# A nanobody against the helix and loops of heat shock protein 15

A threonine on a helix of bacterial heat shock protein 15, from Pseudomonadota, lay at the heart of this site, covered by hydrophobic side chains of the starting nanobody. All structures and binding effects described here came from computation, so they are plausible estimates and not measurements.

Target sequence: MAPRPDTTPAEPAGAVRADVWLWAARFFKTRSLAKRAIAGGKVGVNGGPCKPARMLHAGDRLEVSRGEERFEIEVLLLAEQRGPASVAQTLYRESAESRAAREAARQQRRLAGAVPAPSSRPDKHARRELMRLKERN

Starting nanobody: QLQLVESGGGLVQAGGSLRLSCTASGSTRNMGWFRQGPGKEREFVAVIGYSEGTDYYVDSVKGRFTISRDNAKNTLYLQMNSLKSEDTAVYYCAAQAPKSKQALGYWGKGTRVTVSS

Structure prediction before any mutation:
């Protein structure tokens, strides 16, 4: 199950290595960390296993485990270089279910006293939460 | 080399509307609008691809803002309705050149939007 993007414009590719894309999207601070996460089974693509050199396309669905959080996302845009956090947000969309599950897990950790909740108060859960997680102040 | 020029910013009352434009000097793939409010980090507002159905918005503007593009004029638009004081920001156009490895690597200098309450 490897859907291609709807657009088929000229080259270059409609594909980027998973480790590069995850780094560009700011799921991991370095390519090396992304590679290790993939090798450790923390990343799935379209319901299957992932290797660091796995080529991603727009429309691919990813499951990314990072620390205690699990993201379910769809690849929207491809990038081979890491940019600012605001641009990284445009590279994928997260399902409402995934955002809700992450917020519930975060709340459960707060209640169990595992990690204090630092940043902003109950703002929106949308992309601000994802942005906050990526930047970890 | 791609150059982007925004226009359409200004002062508007809360609840009002503005339409921003961004003209690119050449062809683009994905394009988007970003904004930076006073003392805040730059944030994503909306992005649109070349094909229909590729638009995506930050939740805080859904239902109020509409991104669109006219590929014949190399122009990107942002229709902003029901403006709130929280929408006050410098709005930046960003674009991806057709063969660029970087998503949205080209940026305009911005146009200022001030929403008075």
């Amino acid at each position: 199950m490897a859907p291609r993007p709807d657009t088929t414009p000229a080259e270059p590719a409609g594909a980027v290595r998973a480790d590069v894309w995850l780094w560009a999207a700011r799921f991991f601070k370095t390519r090396s960390l992304a590679k290790r996460a993939i090798a450790g089974g923390k990343v799935g693509v379209n319901g299957g296993p992932c290797k660091p050199a796995r080529m991603l396309h727009a429309g691919d669905r990813l499951e990314v485990s990072r620390g205690e959080e699990r993201f379910e996302i769809e690849v929207l845009l491809l990038a081979e270089q890491r940019g600012p956090a605001s641009v990284a947000q445009t590279l994928y969309r997260e399902s409402a279910e995934s955002r809700a599950a992450r917020e519930a897990a975060r709340q459960q950790r707060r209640l169990a006293g595992a990690v204090p909740a630092p940043s902003s108060r109950p703002d929106k859960h949308a992309r601000r939460e994802l942005m906050r997680l990526k930047e970890r102040n | 080399q791609l150059q982007l020029v925004e226009s359409g910013g200004g002062l508007v009352q809360a609840g009002g509307s503005l339409r921003l434009s961004c003209t690119a000097s050449g062809s683009t793939r994905n394009m988007g609008w970003f904004r930076q409010g006073p003392g805040k980090e730059r944030e994503f507002v909306a992005v649109i691809g070349y094909s229909e159905g590729t638009d995506y918005y930050v939740d805080s503007v859904k239902g109020r803002f509409t991104i669109s593009r006219d590929n014949a004029k190399n122009t990107l638009y942002l229709q902003m309705n029901s403006l709130k004081s929280e929408d006050t920001a410098v709005y930046y156009c960003a674009a991806q050149a057709p063969k660029s490895k970087q998503a949205l690597g080209y940026w305009g200098k911005g146009t200022r939007v001030t929403v008075s309450s």

Numbering runs sequentially along each chain and follows no antibody scheme. The threonine, target T90, and its neighbours S86 and V87 formed a patch shared among binder F34, F44, L104 and W107. Nearby, a target loop presented L76, L77 and E80. Each design below introduced substitutions into the best nanobody so far, called the working design, and was compared with it.

## The E80 loop and the R93 strand

K101P was predicted to be damaging. Binder K101 had rested against target E80, their backbones joined by a hydrogen bond. Proline has no amide hydrogen and constrains the main chain, which may have disturbed this pairing, but the variant could not be placed reliably.

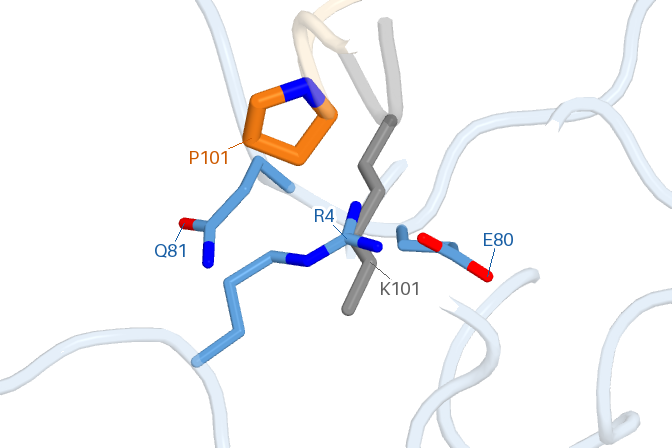
K101P beside target R4, E80 and Q81, with the old side chain gray, the new one orange and target residues blue. Dashes in these pictures mark polar contacts in a single prediction; the discussion ignores those that don't recur across predictions.

Y56K was predicted to be strongly advantageous and gave the new working design. The tyrosine had lain against target L76 and R93. Lysine kept the L76 contact and hydrogen-bonded to the backbone of target Q89 and Y92, as suits a long hydrocarbon stem ending in an amine. The pose shifted: binder R29 reached target E11, binder D55 formed a backbone hydrogen bond with target R93, and binder L104 left target T90.

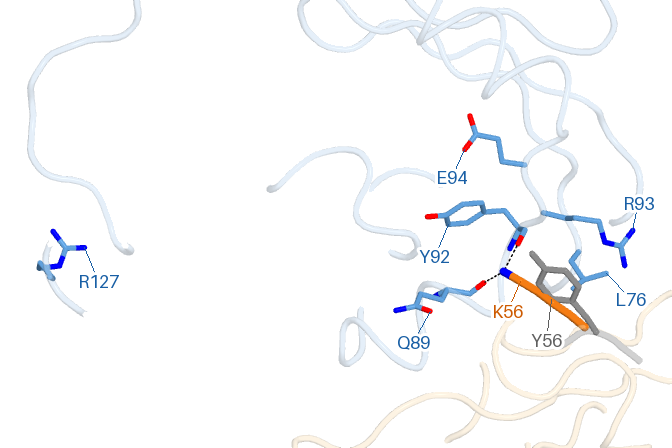
Y56K among target L76, Q89, Y92, R93, E94 and R127.

For S27K the prediction was neutral, and the working design stayed as it was. Neither serine nor lysine touched the target consistently, although binder F44 gained a contact with target Q89.

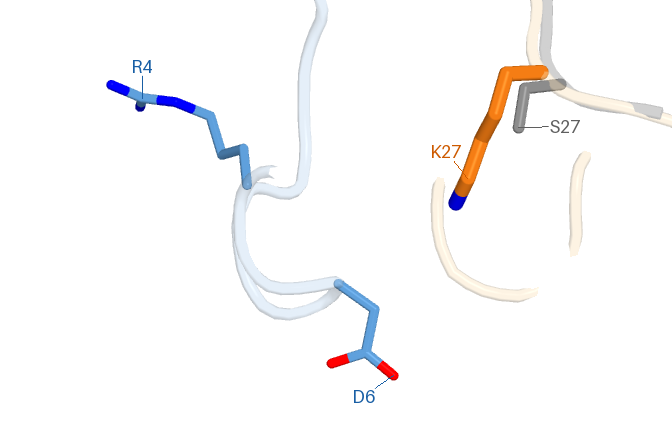
S27K with target R4 and D6.

K56L was predicted to be tolerated, but was not adopted. Leucine lay against target L76 and R93 without the lysine's hydrogen bonds. Those bonds therefore seemed dispensable, and the earlier gain may have come from exchanging a bulky ring for an aliphatic chain.

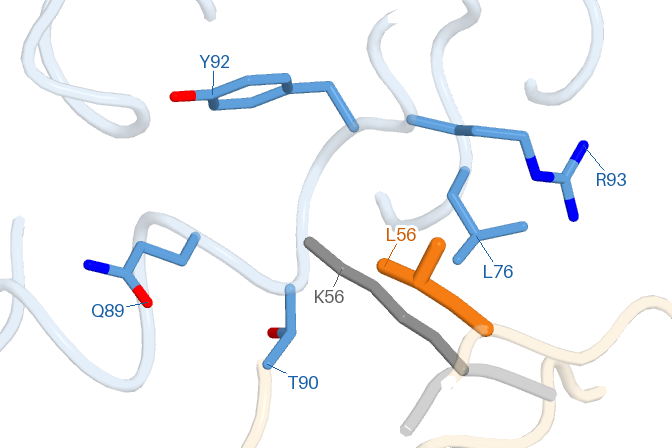
K56L among target L76, Q89, T90, Y92 and R93.

## The nanobody's CDR3 loop

K101N was computed to be severely damaging. The lysine had paired with the backbone of target E80 and leaned on E80 and Q81, whereas asparagine left no dependable model of the complex. Since asparagine can make the same backbone bond, lysine's length or its positive charge near the glutamate probably mattered.

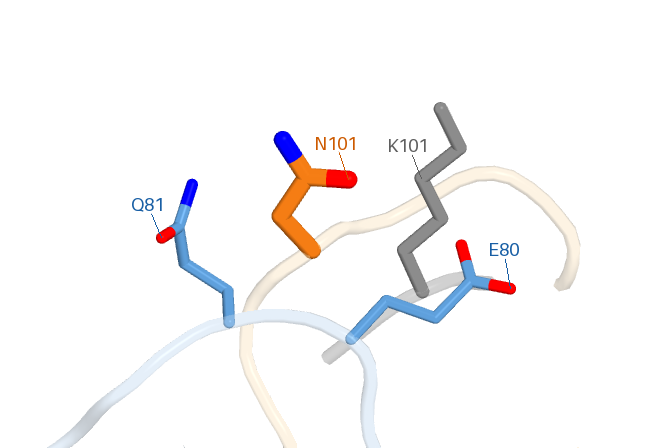
K101N beside target E80 and Q81.

The design carrying N30P+L104E was predicted to suffer heavy damage. Binder N30 had touched target L77, and binder L104 target V87, but the variant's placement was uncertain. Either a stiffened loop or a charge against a nonpolar surface could have been responsible.

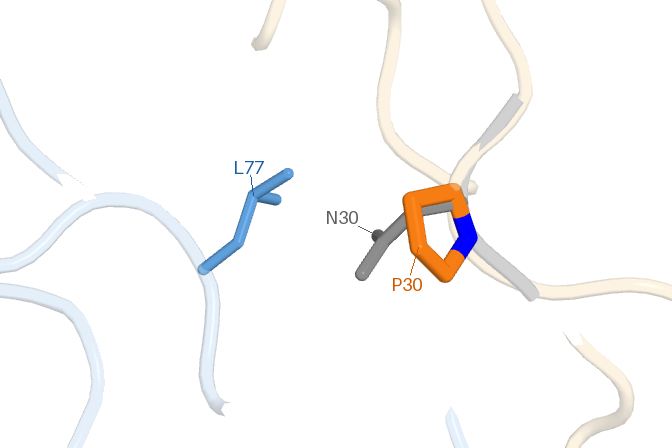
N30P near target L77, with the variant laid onto the earlier design's pose.

L104Q alone was also predicted to be highly damaging. The leucine's contact with target V87 gave way to an unresolved binding mode. Both glutamine and glutamate are polar, suggesting that this position needed a hydrophobic side chain.

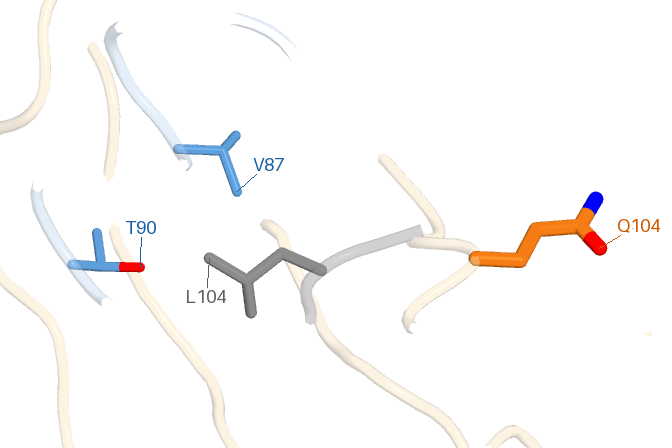
L104Q near target V87 and T90, with the variant superposed on the earlier design's pose.

Modelling rated K56H+K101L severely damaging. Binder K56 had engaged target L76, Q89 and Y92, and binder K101 target E80 and Q81; no trustworthy arrangement emerged without the two lysines. This agreed with the sensitivity of position 101, although the histidine may have contributed.

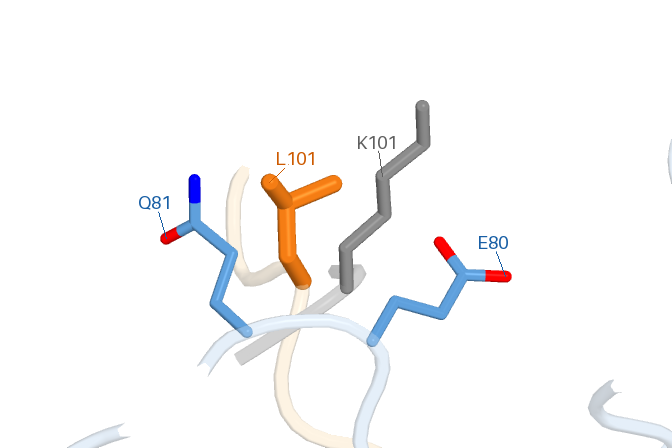
K101L beside target E80 and Q81.

## The target loop from L76 to Q81

G49R was predicted to be advantageous and was carried forward. Glycine had made no lasting contact, while arginine reached target E11, A58, L76 and L77, its long side chain plausibly filling vacant space over the leucines. As the pose adjusted, binder F44 met target Q89, binder L104 moved from target V87 to T90, and binder R29 left target E11. Binder K62 also approached the like charge of target R99.

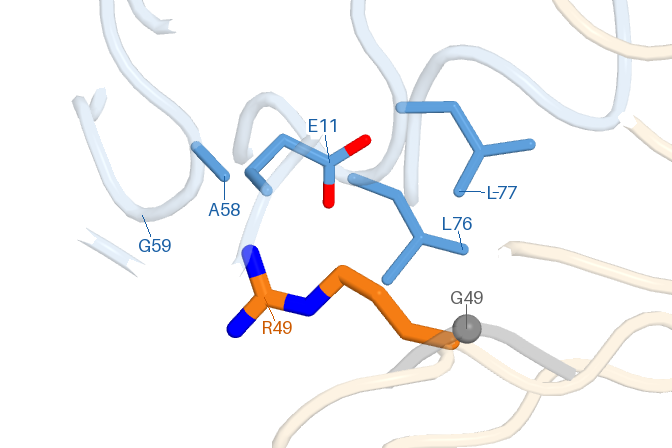
G49R among target E11, A58, G59, L76 and L77.

E52D+Q102H was advantageous in the prediction, and both substitutions entered the working design. Binder position 52 made no steady contact with either acid in place. At position 102, glutamine had touched and hydrogen-bonded to target Q81, whereas histidine kept only the packing. These contacts did not explain the gain, and neither substitution was tested alone.

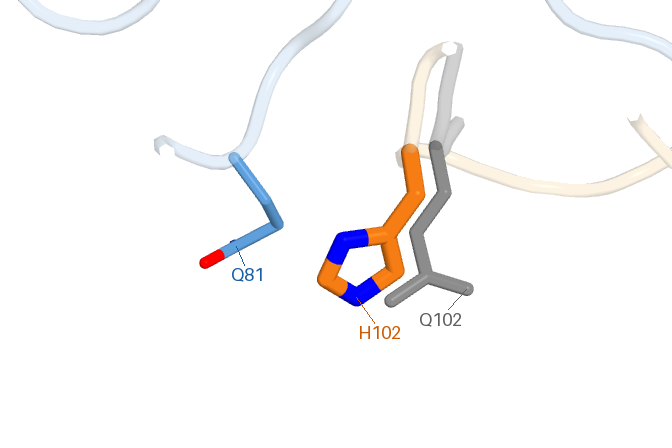
Q102H beside target Q81.

N30S was predicted to be damaging. Serine touched target L77 as asparagine had, and binder R49 even gained a salt bridge to target E74 and a hydrogen bond to the backbone of target V75. The contacts offered no clear reason for the loss.

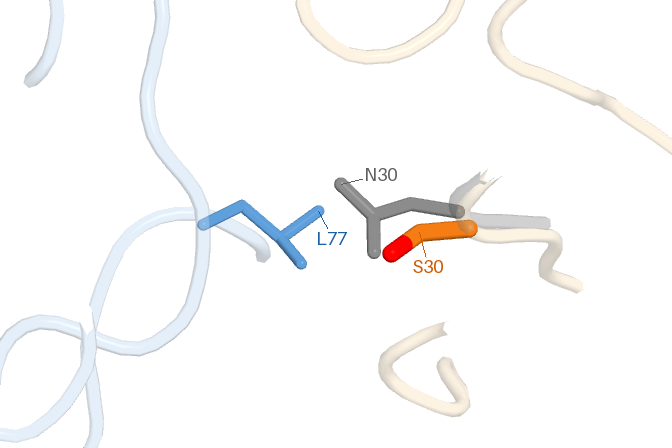
N30S beside target L77.

## The polar contacts at E11 and R93

R29K+D55E came out as damaging in the model. In the working design, binder R29 had by now formed a salt bridge with target E11, which lysine did not maintain. Glutamate at position 55 only grazed target R93, losing the backbone hydrogen bond. Binder K62 no longer sat close to target R99, but any relief of repulsion was apparently insufficient.

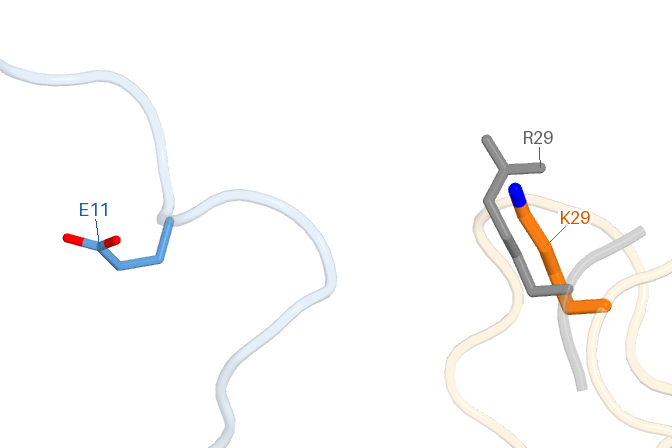
R29K with target E11.

D55T was predicted to be tolerated, leaving the working design unchanged. Threonine likewise gave up the bond to target R93 and scarcely reached that residue. The preceding loss thus more likely reflected the missing salt bridge, or something particular to glutamate.

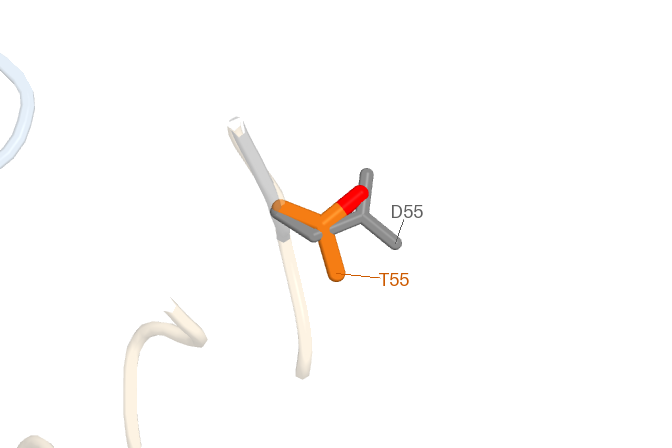
D55T, with the old binder laid onto the new pose and no target residue near enough to be drawn.

## The surface around L76

R49Y+A103W was predicted to be very damaging. Binder R49 had covered target A58, L76 and L77 and hydrogen-bonded to the L76 backbone. Binder A103 had lightly brushed target L77, L78, A79, V87, T90 and L91. The variant had no reliable placement, perhaps because tryptophan overfilled that enclosure or because tyrosine could not stand in for arginine.

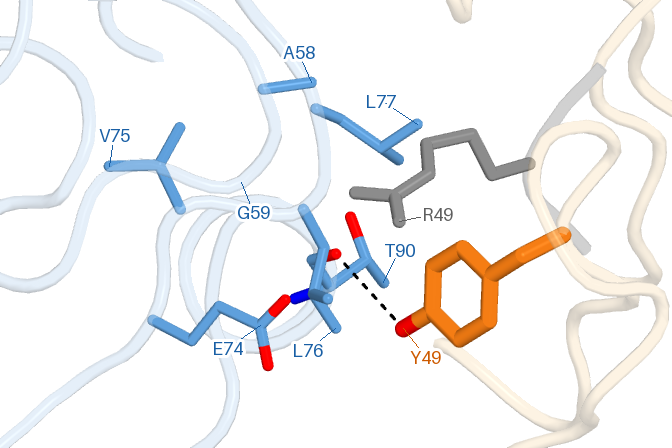
R49Y among target A58, G59, E74, V75, L76, L77 and T90.

The predicted effect of K56Y+H102I was damaging. Tyrosine kept contact with target L76 and R93 but lacked the bonds to Q89 and Y92, while isoleucine met target Q81 as histidine had. Binder R49 and T54 lost target L76, and binder F44 lost target Q89. The ring may have displaced its neighbours, though a cost from isoleucine could not be excluded.

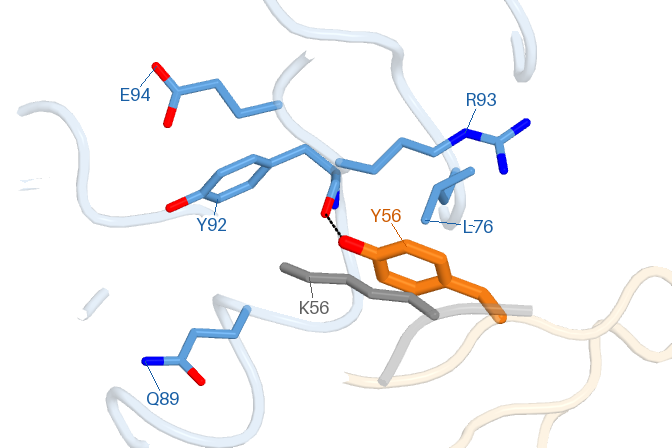
K56Y among target L76, Q89, Y92, R93 and E94.

N30D+T54V was predicted to be tolerated and was not retained. Each new residue resembled the old in shape and kept its partner, target L77 for position 30 and target L76 for position 54. Binder K101 gained contact with target Q81, while binder F44 and K56 lost target Q89 and R93, respectively.

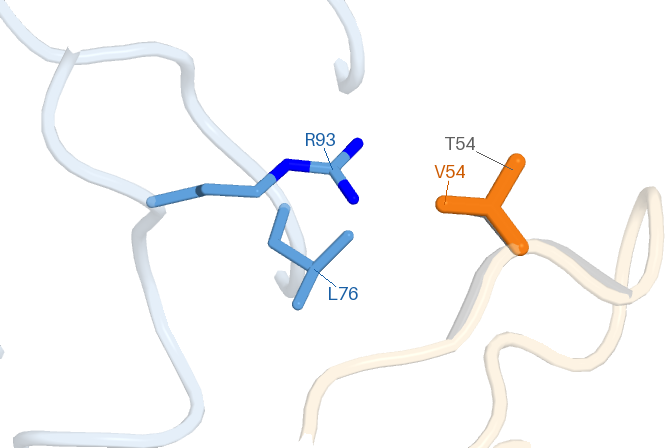
T54V near target L76 and R93, with the old binder laid onto the new pose.

## The whole interface

The best design carried G49R+E52D+Y56K+Q102H and was predicted to bind far better than the starting nanobody.

Final sequence: QLQLVESGGGLVQAGGSLRLSCTASGSTRNMGWFRQGPGKEREFVAVIRYSDGTDKYVDSVKGRFTISRDNAKNTLYLQMNSLKSEDTAVYYCAAQAPKSKHALGYWGKGTRVTVSS

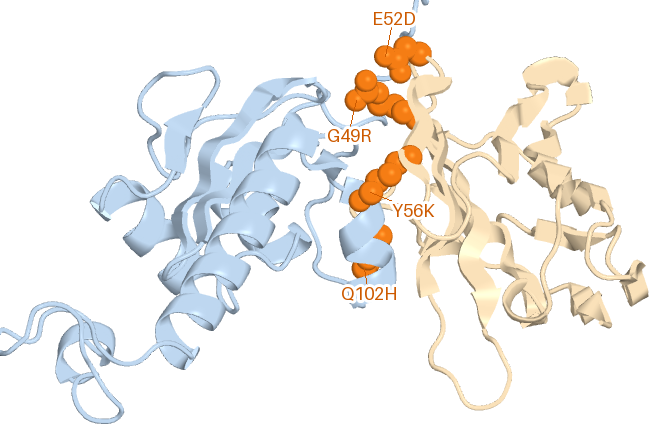
The final complex, with the target pale blue, the binder pale orange and side chains that differ from the start as orange spheres.

The predictions favored a hydrophobic cover over the target helix around V87 and T90. Binder L104 was the tested part of this cover, alongside the unvaried F34, F44, V47 and W107. Over target L76 and L77 they favored arginine at binder position 49, supported by lysine or leucine at 56. Along target E80 and Q81 they favored lysine at 101, its backbone paired with the loop.

At the rim, binder R29 seemed worth keeping opposite target E11, as did an asparagine-sized residue at 30, while positions 27, 54 and 55 accepted the alternatives S27K, T54V and D55T. The predictions argued against polar residues at 104, tyrosine at 56 and any tested replacement of K101. Less certainly, they also disfavored large aromatic side chains at 49 and 103.